The target is an antibiotic biosynthesis monooxygenase from Novosphingobium.

Target sequence: MLLVIGHLRFPAGARAGVLAALAEITRETRAEPGCLFYDFAEDVLEPDCFRVSEGWRDAEALRGHWASAHMDRFRAAREALGMSERVVTLYETAGPTEI

Starting nanobody, numbered sequentially like the target: QVQLQESGGGLVQAGGSLRLSCAASEHTDSIYFMGWFRQAPGKEREFVAAIGWKKGKKYYADSVKGRFTISRDNAKRTQYLQMSSLKPEDTAVYYCAALAKGQSGSYYDYSDYWGQGTQVTVSS

Computed backbone of the complex, before any changes:
Amino acid sequence: MLLVIGHLRFPAGARAGVLAALAEITRETRAEPGCLFYDFAEDVLEPDCFRVSEGWRDAEALRGHWASAHMDRFRAAREALGMSERVVTLYETAGPTEI
Amino acid sequence: QVQLQESGGGLVQAGGSLRLSCAASEHTDSIYFMGWFRQAPGKEREFVAAIGWKKGKKYYADSVKGRFTISRDNAKRTQYLQMSSLKPEDTAVYYCAALAKGQSGSYYDYSDYWGQGTQVTVSS
């Protein structure tokens, strides 16, 4: 299982467009066969920061997402919306453990 | 910071072959995938092929399966796309792409990296 955790930042004036783009990529990505979860959330203290959490079954699932048309449209949308920062970390994990 | 440099594009007649190359500018043991996307005029950019860097698993778009072969040379940080049986519909700008760790602070930051593109033109 692969875990992707991070955040994106955008200019303050772009918020409405950002929310629309995030909703679109979220809907399409959650429909991918190897997507375990795919979530964006606004940071409660930083209004221009959008946190992302992703779960992928394996490297082939992540490759499918990386190569997808909807991800490529999202790359263009991020650029057009003026994304100023993207920090995400990829973790190779054994999967979830009950706690 | 990973930088990607493509070469090998050009003009070729239908049925011909070309070999594209893409070199990464520095060592990174965090290359996850390298591959190729293409964009024809008036079309969205589309996936062509990819190779998993450590295990070498190869992936192809259906439109190029059986005609294109991707390979890598890890020591040179270089990937290659051998294109054969080229068709006019293969005409596009071809972009080298990588999913790789960039050089950043105290944790791994995996990002997309893109070359500037190389033109492939297939005449009928």

No binder here was made or tested; all structures and binding effects are predictions.

Is the S111N variant predicted to bind better than the starting design, worse, or the same? Better, and it becomes the incumbent, the best design so far. In the binder's CDR3 loop, Asn111 hydrogen-bonds to the target's Arg86, as serine did, while neighboring Tyr110 gains packing against the target's Val4 and Val88. The longer side chain may let the loop settle more closely against these strands.

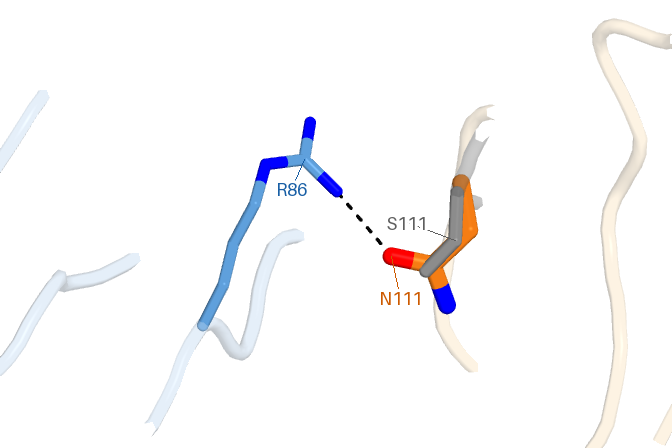
S111N beside the target's Arg86, with the old side chain gray, the new one orange and target residues blue. Throughout, dashed lines are the polar contacts of just the one model drawn; the description keeps to bonds found in a majority of the models.

Does combining F33L, A97W and D112F help or harm predicted binding? It harms it greatly. No reliable pose emerges, so only the old contacts offer clues. Phe33 in CDR1 and Ala97 and Asp112 in CDR3 all met the target's Trp66, and Asp112 formed a salt bridge with its Arg75. Crowding and the lost charge are both plausible causes.

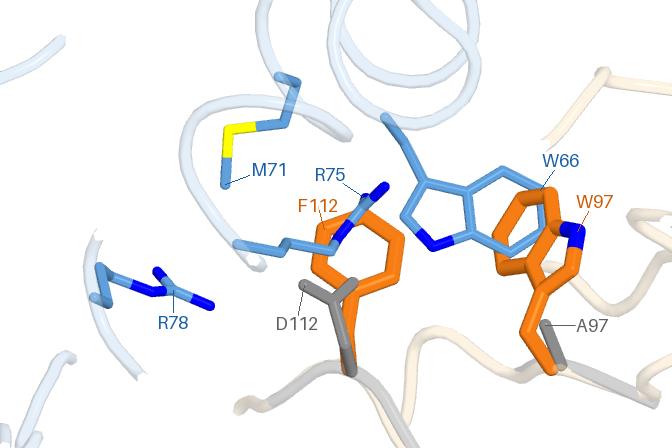
D112F and A97W laid onto the earlier pose, near the target's Trp66, Met71, Arg75 and Arg78.

Is binding predicted to be lost with F33D? Yes, it declines sharply. Phe33 lay against the target's helical Ala59, Arg63 and Trp66. Aspartate still touches the latter two and forms a salt bridge with Arg63, but loses Ala59. An ion pair apparently cannot replace a broad hydrophobic ring here, perhaps because burying a carboxylate is costly.

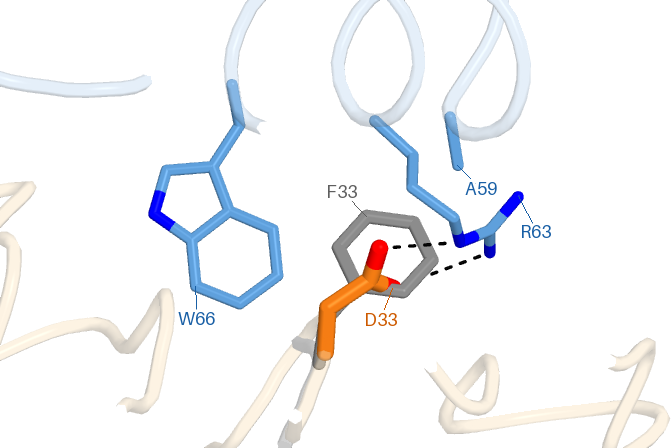
F33D with the target's Ala59, Arg63 and Trp66.

How is a variant with Y32F, A50V and Y110M expected to fare against the incumbent? Far worse. In CDR1, Phe32 keeps tyrosine's contact with the target's Leu90, and in CDR2, Val50 presses on the target's Arg63 and Trp66, which alanine only grazed. Met110 retains the backbone hydrogen bonds but gives up the target's Leu62 and Thr89. With gains and losses mixed, the contacts identify no single cause.

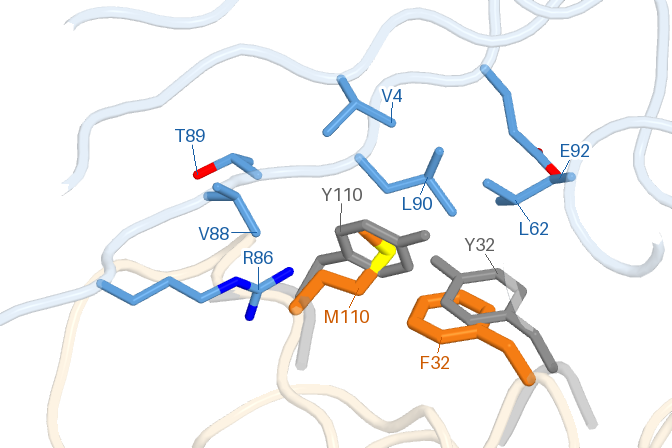
Y110M and Y32F near the target's Val4, Leu62, Val88 and Leu90.

How does the modelled binding change with Y59Q, L99R and Y110L? It becomes much weaker. In CDR2, Gln59 loses the ring's packing on the target's Glu60 and Arg63. In CDR3, Arg99 brings a positive charge near the target's Arg86, probably causing repulsion, and Leu110 covers less surface than tyrosine. The framework's Glu44 also loses its salt bridge to the target's Arg73.

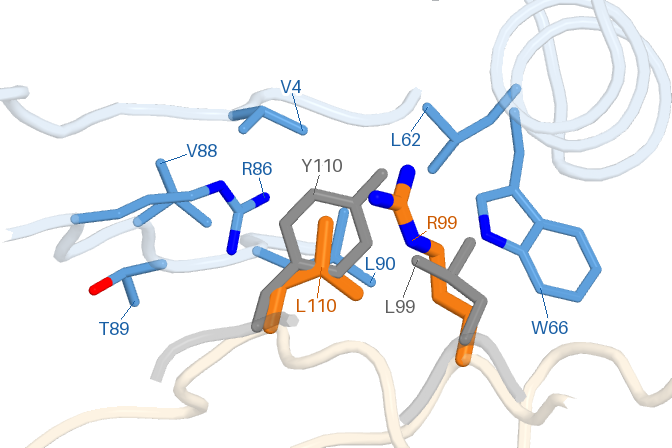
Y110L and L99R near the target's Leu62, Trp66, Arg86 and Val88.

Is the variant carrying A50W, Y59E and Y108F predicted to be better, worse or the same? Far worse, with no dependable placement on the target. Tryptophan may not fit where Ala50 skimmed the target's Arg63 and Trp66, and Glu59 puts an acid where tyrosine rested on the target's Glu60. Tyr108 in CDR3 had little contact to lose, but the mutations cannot be judged separately.

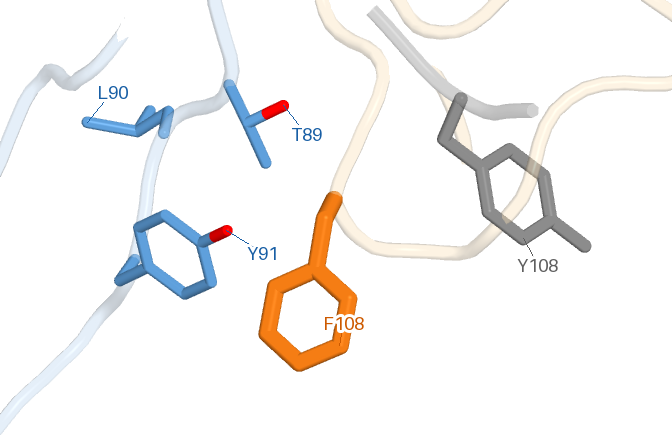
Y108F laid onto the earlier pose, beside the target's Thr89, Leu90 and Tyr91.

Are G35M, K57N and N111S together expected to help or harm? They harm binding severely in the model. Met35 in CDR1 reaches the target's Arg63, Trp66 and Ala67, but the binder's Phe33 and Phe37 lose Trp66, suggesting that methionine displaces them. Asn57 in CDR2 forfeits lysine's salt bridge to the target's Glu60, and the restored Ser111 no longer holds the target's Arg86.

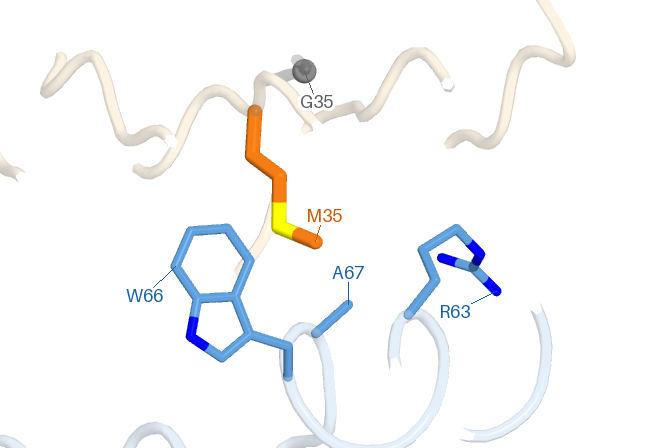
G35M with the target's Arg63, Trp66 and Ala67.

Does Y32F alone cost any predicted binding? No, binding is roughly preserved, and the incumbent stays. Phe32 keeps the target's Leu90 and adds its Leu2, Ala59 and Leu62, while the binder's Tyr107 leaves the target's Val87. The hydroxyl seems dispensable on this hydrophobic patch, which points to A50V, Y110M or the combination as the trouble in the fourth trial.

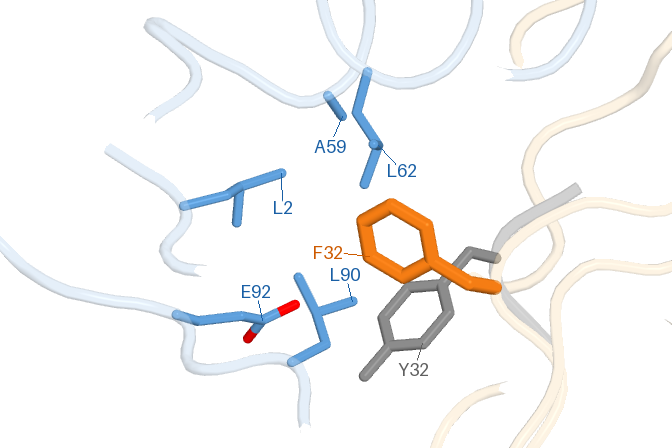
Y32F among the target's Leu2, Ala59, Leu62, Leu90 and Glu92.

How do F33E, Y107R and Y108R fare together in the prediction? Far worse, and the complex cannot be modelled with confidence. Three aromatic residues become charged, including Tyr107 in CDR3, which rested on the target's Val87. Since aspartate alone was damaging at binder position 33, glutamate is a reasonable suspect, though the arginines may contribute.

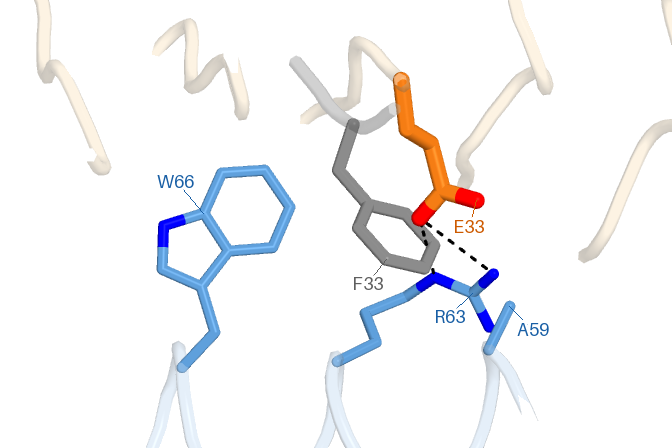
F33E with the target's Ala59, Arg63 and Trp66.

How is a variant with Y32G, M34Q and Y108S predicted to bind, compared with the incumbent? More weakly. Gly32 has no side chain to cover the target's Leu90, although the binder's Ile31 moves onto it. Gln34 in CDR1 only brushes the target's Trp66, as methionine did, and Ser108 gains a backbone hydrogen bond to the target's Thr89. Losing the ring may matter, as may making an ordinarily buried methionine polar.

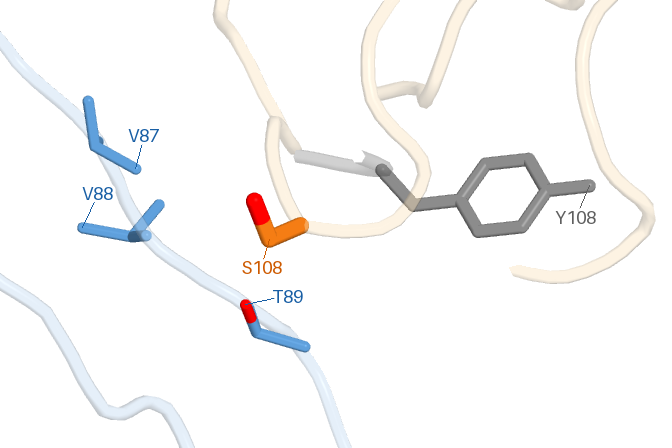
Y108S beside the target's Val87, Val88 and Thr89.

With Y107G, Y108S and Y110L, is predicted binding better, worse or the same? Better, and all three are carried forward. Gly107 trades packing on the target's Val87 for a backbone hydrogen bond with its Val88. Ser108 bonds to the target's Arg86 as Asn111 lets go, and Leu110 keeps contact with the target's Val4, Leu62 and Leu90. The binder's Asp109 gains hydrogen bonds to the target's backbone at Val88 and Leu90.

Smaller side chains may let CDR3 lie along the strand differently. Y108S and Y110L each appeared in a losing trial, so their value has to be read in context.

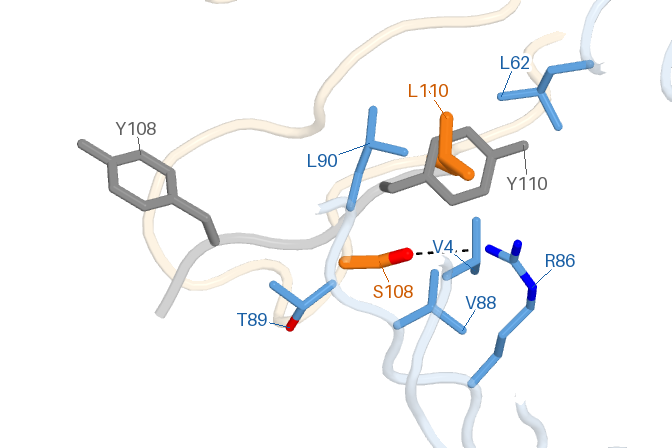
Y110L and Y108S near the target's Val4, Leu62, Arg86, Val88 and Leu90.

Does G35V help or harm the new incumbent's predicted binding? It harms it. Val35 sits against the target's Trp66, which glycine scarcely touched, but the binder's Phe33 and Ala50 lose that ring, and Asp112 loses its salt bridge to the target's Arg78. As with methionine, a side chain here seems to take space that Trp66 needs.

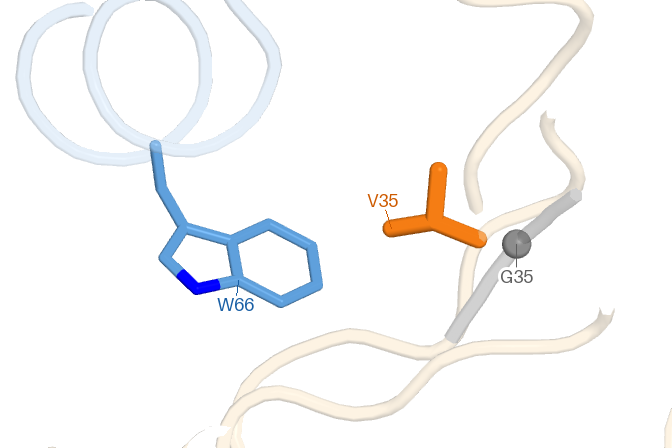
G35V against the target's Trp66.

Is modelled binding lost with Y59I, D109L and L110G? Yes, it falls steeply. Ile59 keeps the target's Arg63 but not its Glu60. Leu109 gives up aspartate's hydrogen bonds to the strand, and Gly110, despite a backbone bond with the target's Leu90, cannot cover its Val4 and Leu62. That lost hydrophobic contact is a likely cost, and the salt bridge from the binder's Glu44 to the target's Arg73 also breaks.

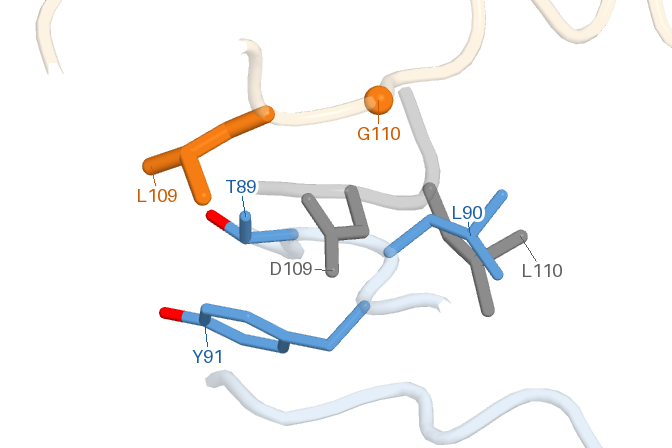
L110G and D109L near the target's Thr89, Leu90 and Tyr91, with the old binder laid onto the new pose.

How is the combination of L99R, L110E and N111W expected to fare? Far worse, yielding no trustworthy pose. Leu99 lay on the target's Trp66 and Leu110 on its Val4, Leu62 and Leu90, so charges now replace two hydrophobic contacts. Tryptophan also adds bulk where Asn111 lightly touched the target's Arg86. Any of these could be responsible.

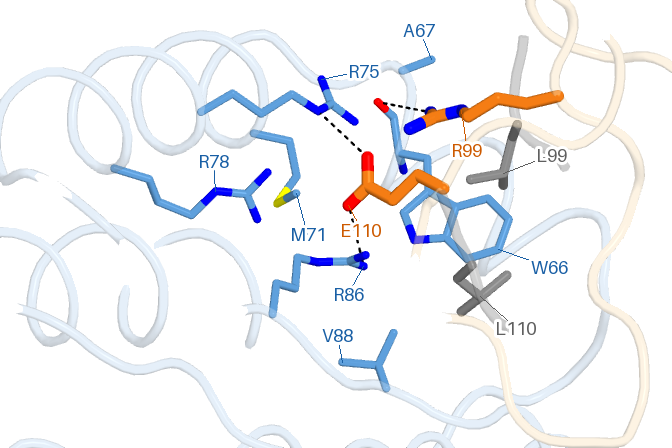
L110E and L99R with target residues including Trp66, Arg78, Arg86 and Val88.

How does a variant with K101L, D109L and D112E bind in the model, relative to the incumbent? More tightly, and it takes over as incumbent. Glu112 keeps the salt bridges to the target's Arg75 and Arg78 and packs against its Trp66, where aspartate made a hydrogen bond. Leu101 in CDR3 grazes the target's Leu90, whereas lysine had no lasting contact. Leu109 loses aspartate's hydrogen bonds, evidently an affordable loss.

The framework's Phe37 and Arg45 also gain packing on the target's Asp72. Glutamate's longer reach may help seat the binder, but this trial isolates no mutation.

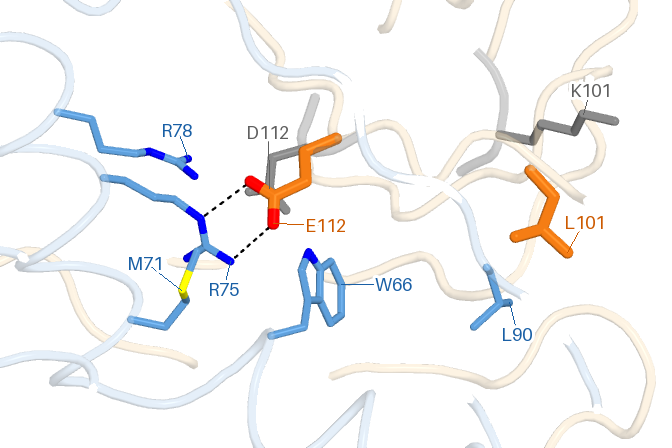
D112E and K101L near the target's Trp66, Arg75, Arg78 and Leu90.

Do A97I, L99V and L109M make predicted binding better, worse or the same? Worse. Ile97, though larger than alanine, loses contact with the target's Trp66, while Val99 retains it. Met109 skims the strand just as leucine did. Elsewhere, the binder's Ser106 loses its hydrogen bond to the target's Tyr91, and Leu110 shifts off the target's Leu62. Branched side chains at the base of CDR3 may be reshaping the loop.

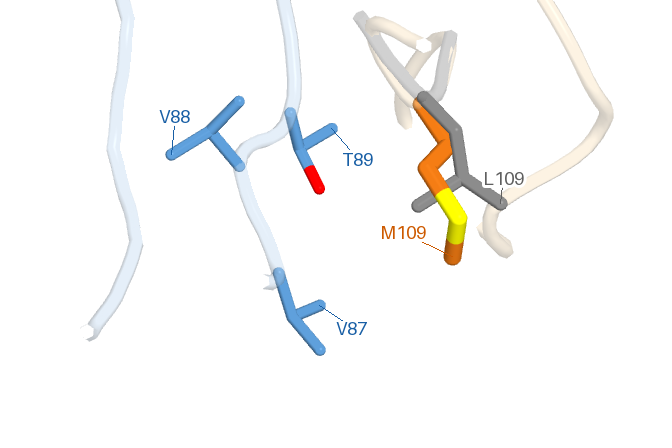
L109M beside the target's Val87, Val88 and Thr89.

Do Y59K, L101S and L110N help or harm predicted binding? They harm it badly, and the incumbent stands. Lys59 leaves the target's Glu60 and Arg63 for its Ala67, and Ser101 loses a slight contact with the target's Leu90. Asn110 hydrogen-bonds to the target's Arg86 but abandons its Val4 and Leu62, and the backbone pairing with its Val88. A polar bond seems a poor exchange for that hydrophobic fit.

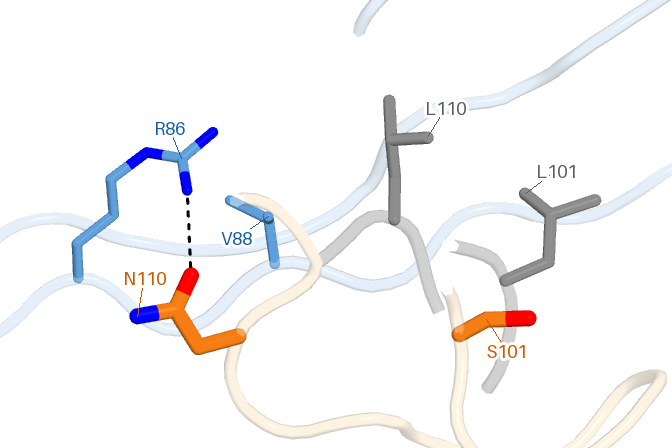
L110N and L101S near the target's Arg86 and Val88, with the old binder laid onto the new pose.

The best design overall comes from the fifteenth trial and carries K101L, Y107G, Y108S, D109L, Y110L, S111N and D112E, all in CDR3. It is predicted to bind far better than the starting nanobody, with a confidently modelled interface.

Final sequence: QVQLQESGGGLVQAGGSLRLSCAASEHTDSIYFMGWFRQAPGKEREFVAAIGWKKGKKYYADSVKGRFTISRDNAKRTQYLQMSSLKPEDTAVYYCAALALGQSGSGSLLNEYWGQGTQVTVSS

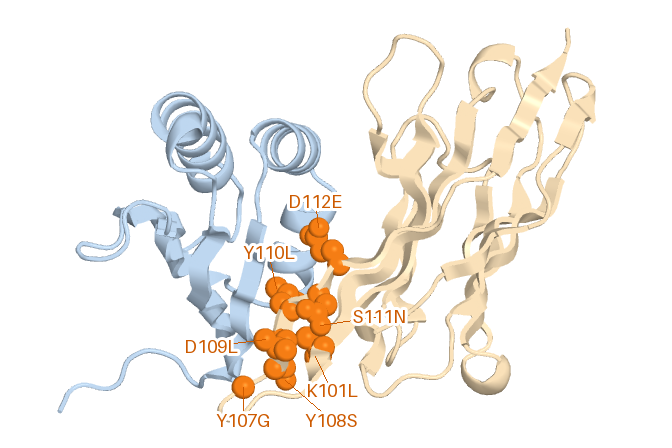
The final complex, with the target pale blue, the binder pale orange and side chains that differ from the start as orange spheres.

On the target's helices, the predictions favor a hydrophobic cradle for Trp66, built from the binder's Phe33, Phe37, Ala97 and Leu99, with Gly35 leaving room. The binder's Tyr59 covers the target's Glu60 and Arg63, although it was never changed alone. Complementary charges surround this center: the binder's Glu112 meets the target's Arg75 and Arg78, Lys57 meets Glu60, Glu44 meets Arg73, and Arg45 meets Asp72.

Along the target's strands, the predictions favor an aromatic ring at binder position 32 over Leu90, and a hydrophobic residue at 110 against Val4 and Leu62. Small residues at binder positions 106 to 108 accompany a CDR3 that hydrogen-bonds to the target's Tyr91 and pairs its backbone with Val88 and Leu90.

The clearest things to avoid, as predicted by single mutations, are an acid at binder position 33 and added bulk at 35. Combined mutations also argue, less firmly, against bulk at 50 or 97, arginine at 99, replacing Tyr59, removing the acid at 112, and glycine or a strongly polar residue at 110.